Scientist: The target is a CTLH domain-containing protein from Oomycota: MRRYSRDITLGSSSHRLGAAADAGFDGTPANERRFKTKRSSRRRMRISKESMNRLVMDYLVGKGYREVAEAFWRDSGTKPHVDLQSVQERMSIQQLLLKGQIQKARGKLASMDPEFLEKNSGMDFLLAKQELIELIKAHNIEEALQFAIKNLAPFGQKSPQFLHEIERTMSVIAFKNPSESPLGHLLEQAQRRRVADEVNSAILRSQKQELGRFFGYGALLDEVSGALT

The starting minibinder is: MSVSAAQANKIDAIMNGGDLYVAARAYLTALEPAVAKGEDEDDAGLSEDQKAANRKSNKEILPDVKFYVSGLRKFRAAV

This is the structural model for those sequences.
Amino acid sequence: MRRYSRDITLGSSSHRLGAAADAGFDGTPANERRFKTKRSSRRRMRISKESMNRLVMDYLVGKGYREVAEAFWRDSGTKPHVDLQSVQERMSIQQLLLKGQIQKARGKLASMDPEFLEKNSGMDFLLAKQELIELIKAHNIEEALQFAIKNLAPFGQKSPQFLHEIERTMSVIAFKNPSESPLGHLLEQAQRRRVADEVNSAILRSQKQELGRFFGYGALLDEVSGALT
Amino acid sequence: MSVSAAQANKIDAIMNGGDLYVAARAYLTALEPAVAKGEDEDDAGLSEDQKAANRKSNKEILPDVKFYVSGLRKFRAAV
């Protein structure tokens, strides 16, 4: 029964996919009866080579492996859905965030998509909160307060949840050793990593939505993309 | 090391989502007289070295707590 779709039929009561079309199958053996399993492989999904290559390319792009993605394009013929220069730009933003250079990262985001933060208000708050954290880490406490008053208060006006998050973040100032406070983890490199990952995911979602809007295959990508992560 | 009762209230407010401004003002209200008198209502089971460390810690953190309470008041006025 291997290669059944070519000539071989199988299935216990059934399968033989030839003339029966049940029939007429265009290069598929599907008139296998009802094998019980006609088309039954839908429960054990079969992914075509083209679909698998698409998943691999999307993974390489998502992880920022630009050179590997270029080599995979040459070897497989699977074109990335985004310009690989845009992969480089996204990685540059991630490096700025990992260095705590939040305003520079905002500038690159605006260059890449001037409306990104308007379309992603949760990312706007996340970046503003991280700027506050970086000011606290640098011992610029007066500047941190002025930043909160000028740039974070508007978020607090919109949402009690944002208000509470801002005040909790500011509370590390009141501990003798901010690193030992209940929120001291905000001062660690892992916090920068979390912000960078969230921004990276938001950029990728925006790019997928653009493509899914034109071709309608976004639902398929959503179903299988978790298999590779 | 152990935390003062006022520090514990601040931790509880953070962990339970309470009103941090109210908790911070309560902490300051307890902390100012403790620093002024050199007395702390913290656990009497502490050694003399730990008591001295707590008194030193209270004195060192008082300006920061004052700054936080004042800053949070200004922040809330902007909201």

Colleague: Every structure and every gain, loss or lack of change described here is computed rather than measured.

Scientist: What does D64L+F67T+R76H do? In binder helix 3, D64 grazes target I173, F67 lies against target I141, E142 and L145, and R76 forms a salt bridge with target E167.

Colleague: Predicted affinity increases greatly, and this variant becomes the parent. L64 settles against target A174, F175 and K176, T67 makes only light contact, and H76 hydrogen-bonds to target E167. Leucine probably suits that largely nonpolar patch better than aspartate, although no substitution is tested alone.

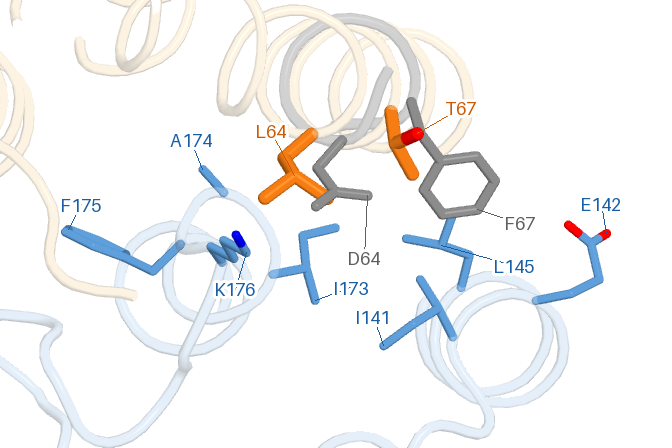
Binder F67T and D64L near target I141, L145, A174 and F175, with old side chains gray, new ones orange and target residues blue. Only one of the repeated predictions is pictured each time, with dashes for its possible hydrogen bonds; the description keeps to bonds found in a majority of the models.

Scientist: And R55K+L64Q? Binder R55 has no lasting contact, while L64 covers target A174, F175 and K176.

Colleague: Predicted affinity decreases, so the parent stays. Q64 reaches the same residues and K55 remains unengaged. The likely cost is placing a polar amide against a surface better matched by hydrocarbon.

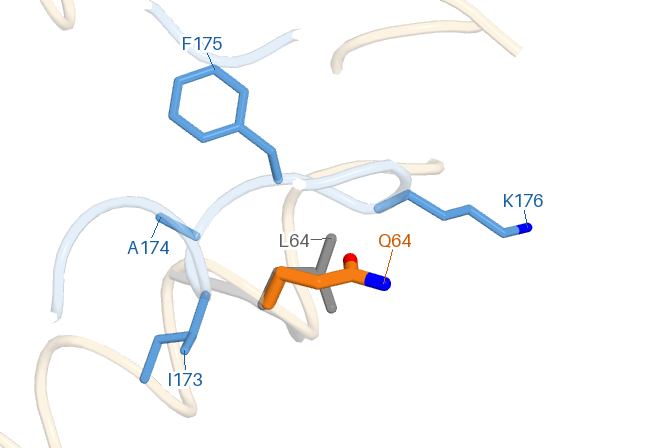
Binder L64Q beside target A174, F175 and K176.

Scientist: How about T67Y+F75V? Binder T67 brushes target I141, L145 and I173, and F75 sits among target A148, L152, A153, L163, I166 and M170.

Colleague: There is a large decrease in predicted affinity. The variant has no reliable placement, so its contacts are unknown. Valine may underfill the hydrophobic site, or tyrosine may crowd position 67.

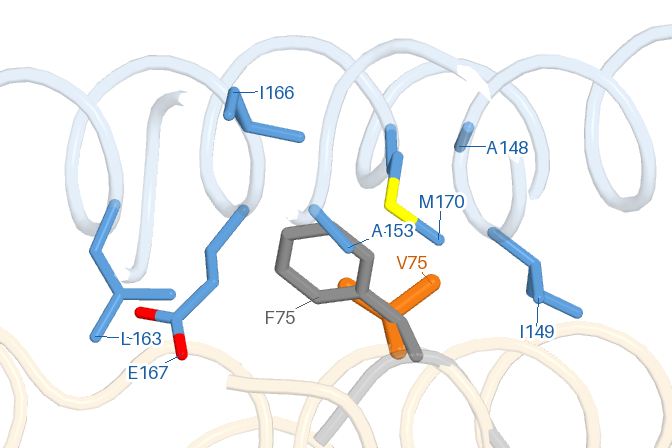
Binder F75V, overlaid on the parent's pose, near target A153, L163, I166 and M170.

Scientist: What about V3L+L72F+F75Y? Binder V3 has no stable partner, L72 touches target E167 and M170, and F75 occupies that hydrophobic site.

Colleague: Predicted affinity decreases sharply, again without a trustworthy pose. A ring at 72 might be too bulky, and burying a tyrosine hydroxyl at 75 could be costly, but neither explanation is isolated.

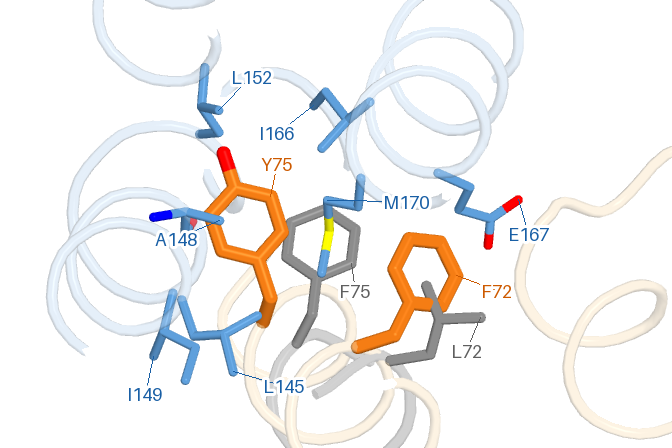
Binder F75Y and L72F, overlaid on the parent's pose, near target I149, I166, E167 and M170.

Scientist: What happens with T67L+K74Q? Binder T67 only skims target I141, L145 and I173, and K74 rests on target I149.

Colleague: Predicted affinity decreases. L67 now presses against target I141 and L145, and Q74 still meets target I149. These contacts don't explain the loss; more packing need not mean a better design.

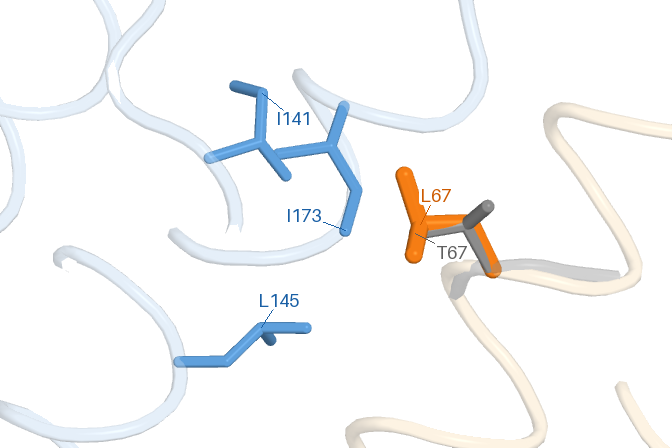
Binder T67L beside target I141, L145 and I173.

Scientist: And N16Q+L20Q+Y68T? Binder N16 grazes target R168, and L20, in helix 2, contacts target E167 and R168. Binder Y68 hydrogen-bonds to the target's E167 backbone and covers its M170, S171, I173 and A174.

Colleague: The predicted affinity decreases steeply, and the binder's position becomes uncertain. Threonine probably cannot match tyrosine's reach and broad face, while glutamine at 20 may also sacrifice nonpolar packing.

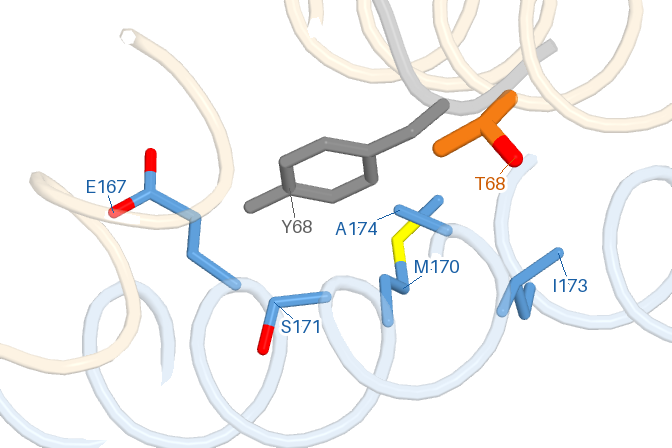
Binder Y68T near target E167, M170, S171 and A174.

Scientist: How does D12F+F75L fare? Binder D12, in helix 1, touches target P182, and F75 lies in the site around target A153, L163 and I166.

Colleague: Predicted affinity increases, and both substitutions carry forward. F12 stays against target P182. L75 keeps those three neighbours but gives up target A148, L152 and M170. Binder V79 gains contact with target G156 and loses a backbone hydrogen bond to target Q157. Leucine may fit more comfortably, or an aromatic ring may suit proline better than a carboxylate does.

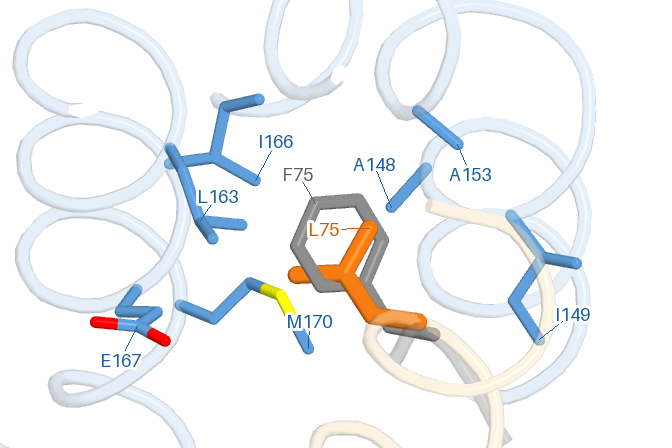
Binder F75L among target A148, A153, L163, I166 and M170.

Scientist: What of E60D+L72Y? Binder E60 forms a salt bridge with target K176, and L72 leans on target E167 and M170.

Colleague: This brings a large decrease in predicted affinity. D60 preserves the salt bridge, while Y72 hydrogen-bonds to target E167 but leaves M170. Helix 1 contacts also change, with binder I11 losing target F175. An aromatic ring may fit poorly at 72, consistent with the variant containing L72F.

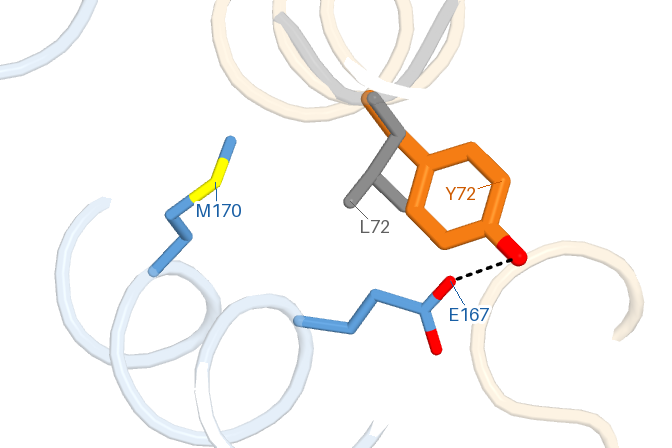
Binder L72Y beside target E167 and M170.

Scientist: And K10F+H76R? In this parent, binder K10 makes no consistent contact and H76 hydrogen-bonds to target E167.

Colleague: Predicted affinity increases, giving a new parent with a shifted pose. F10 lies against target A174 and F175, and R76 restores the E167 salt bridge. Binder I11 takes over target P182 from F12, and binder I14 gains target S171 and a backbone hydrogen bond to R168. Nonpolar burial and charge pairing could both contribute.

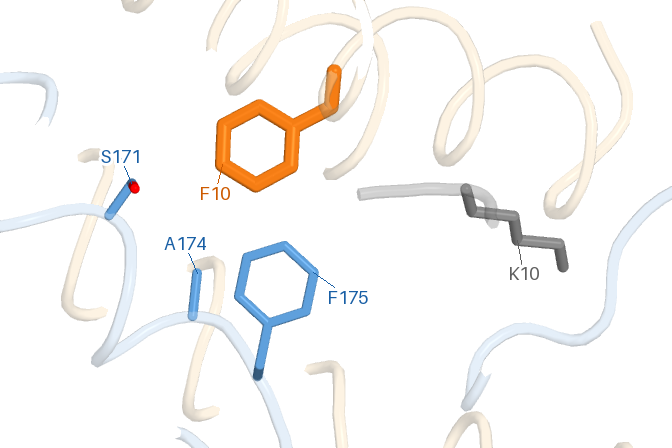
Binder K10F near target S171, A174 and F175, with the old binder overlaid on the new pose.

Scientist: What does N54K+N58K+K74Q do? Neither binder asparagine steadily engages the target, and K74 touches target I149.

Colleague: Predicted affinity is essentially unchanged, and the parent is kept. The new lysines find no partner, and Q74 retains target I149, suggesting that this contact needs no charge. It also hints that T67L caused the loss with T67L+K74Q, though the parent differs.

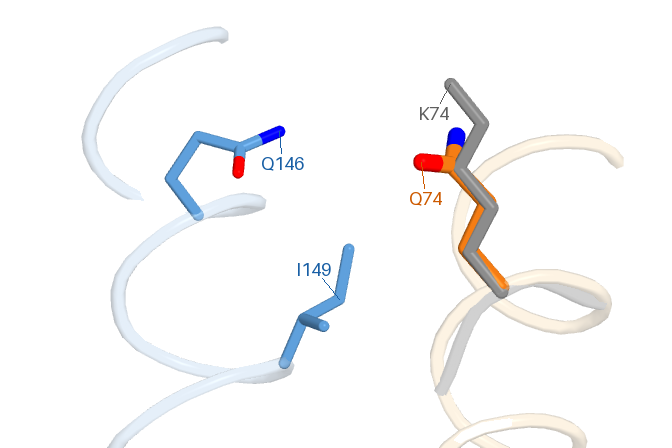
Binder K74Q near target Q146 and I149.

Scientist: How about N54K+E60Q? Binder N54 has no regular partner, while E60 lies against target K176 and pairs with its charge.

Colleague: Predicted affinity holds about level, so neither is adopted. K54 stays free, and Q60 packs against and hydrogen-bonds to target K176. A neutral polar partner apparently serves about as well as the salt bridge.

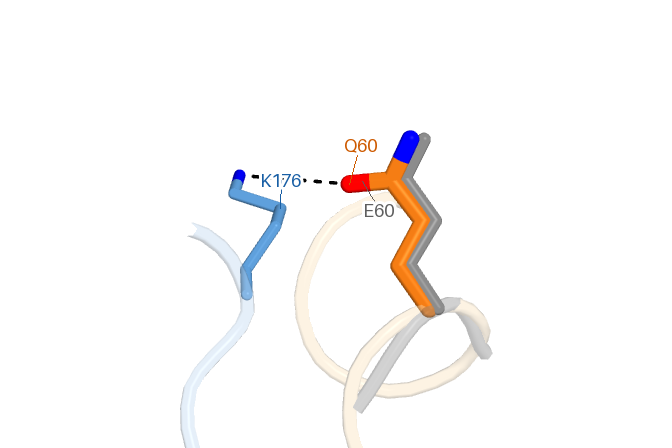
Binder E60Q beside target K176.

Scientist: And M15I+G17Y+L75M? Binder M15 contacts target P182, loop residue G17 brushes target H164, and L75 nestles among target A153, L163 and I166.

Colleague: Predicted affinity decreases greatly. The pose moves, putting I15 on target Y217, Y17 on target Y59, G62 and K63, and M75 on target Y65 and V68. Replacing glycine may strain the loop, or the other substitutions may weaken the original packing; the cause is unresolved.

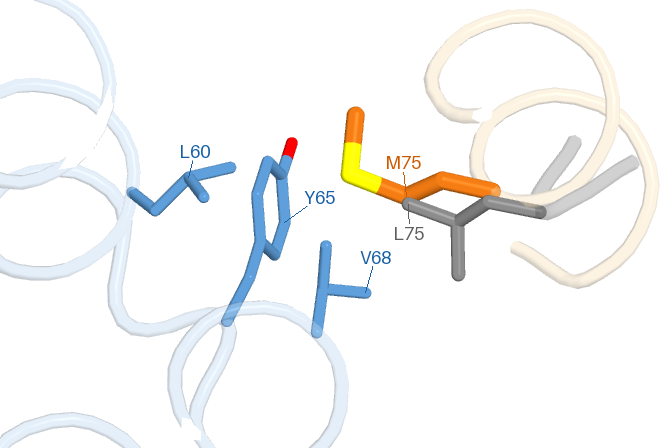
Binder L75M near target L60, Y65 and V68, with the old binder overlaid on the new pose.

Scientist: What about Q7A+A8L? Both are in binder helix 1, without persistent target contacts.

Colleague: There is no appreciable change in predicted affinity, and the parent stands. Neither new side chain engages the target, so the added hydrophobicity probably has nothing to act on.

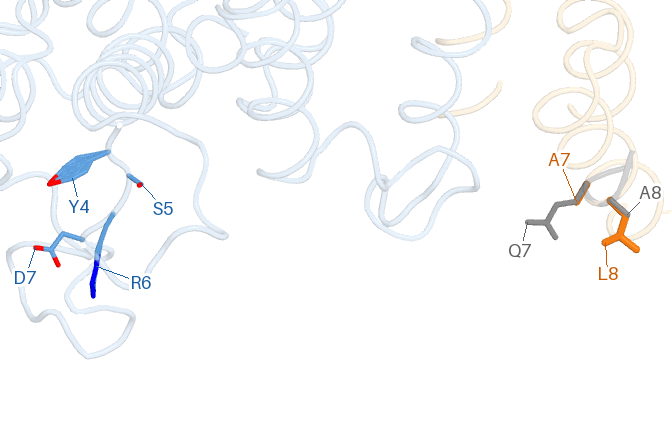
Binder Q7A and A8L, shown with target Y4, S5, R6 and D7.

Scientist: What follows from L20Y+Y68F+L75P? Binder L20 meets target H164, E167 and R168. Y68 bonds to the target's E167 backbone and covers the patch around its M170, and L75 contacts target A153, L163 and I166.

Colleague: Predicted affinity decreases sharply. In a different pose, Y20 grazes target Y59 and Y65, F68 meets target V56, Y59 and L60, and P75 has no stable contact. Proline probably disturbs helix 3, and phenylalanine lacks tyrosine's hydrogen-bonding hydroxyl, but the effects cannot be separated.

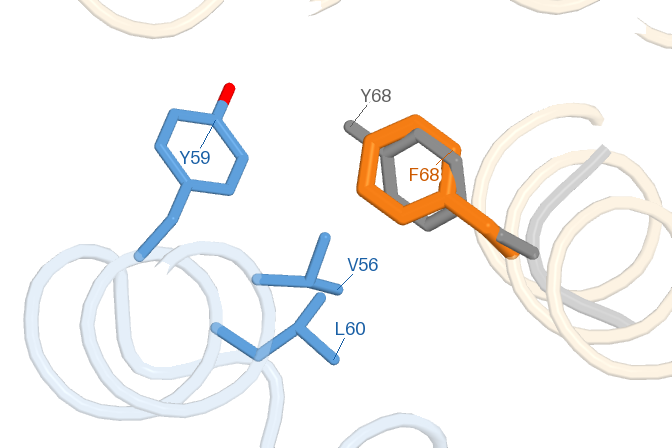
Binder Y68F near target V56, Y59 and L60, with the old binder overlaid on the new pose.

Scientist: And I14L+D40E? Binder I14 touches target S171, F175, P182 and L183, with a backbone hydrogen bond to R168. D40, in a binder loop, has no steady partner.

Colleague: Predicted affinity stays about the same, as does the parent. L14 keeps the hydrogen bond and trades packing against target L183 for R168, while E40 remains unengaged. Either branched hydrophobic residue seems to fit at 14.

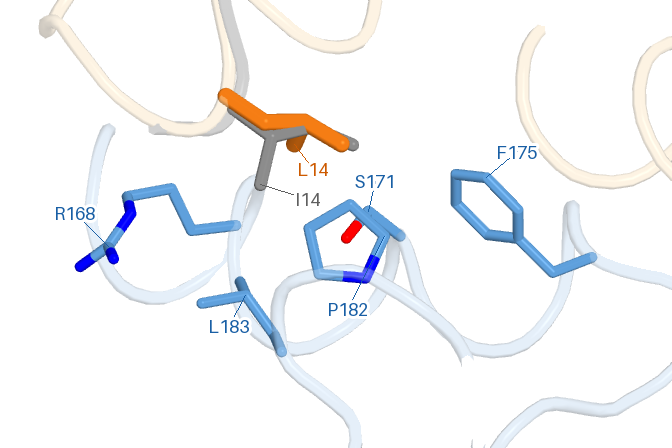
Binder I14L among target R168, S171, F175, P182 and L183.

Scientist: Which design ranks best overall?

Colleague: The one carrying K10F+D12F+D64L+F67T+F75L. Its predicted affinity is far above that of the start, and its interface is modelled with confidence: MSVSAAQANFIFAIMNGGDLYVAARAYLTALEPAVAKGEDEDDAGLSEDQKAANRKSNKEILPLVKTYVSGLRKLRAAV

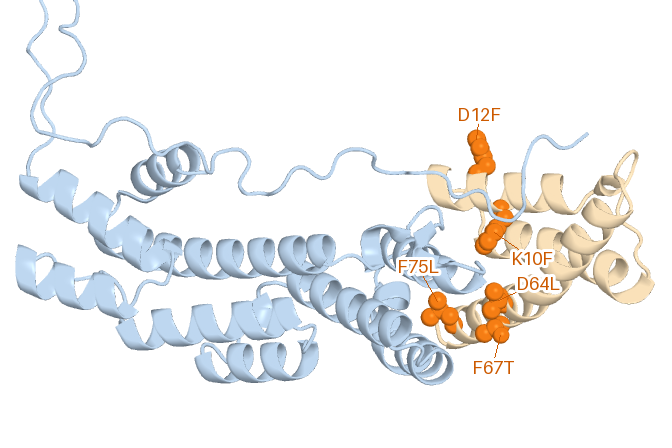
The final complex, with the target pale blue, the binder pale orange and side chains that differ from the start as orange spheres.

Scientist: So what does this target want from a binder?

Colleague: The predictions favor hydrophobic coverage of two patches. Binder F10, I11, I14, M15 and L64 cover the region of target A174, F175 and P182, while binder L75 and V79 cover that of target A153 and L163. Between them, the favored side chains are leucine at binder 20 and 72 and tyrosine at 68, which bonds to the target's E167 backbone.

Binder E60 and R76 pair with target K176 and E167, respectively, although glutamine serves at 60 and arginine's own benefit is not isolated. Glutamine at binder 74 and leucine at 14 are also tolerated.

In the binder, the predictions argue against glutamine at 64, enlarging T67, aromatic rings at 72, and replacing L20 or Y68. At 75 they favor leucine and tolerate phenylalanine, whereas variants with valine, tyrosine, methionine or proline fare much worse. All these preferences are inferred from substitutions made in combination.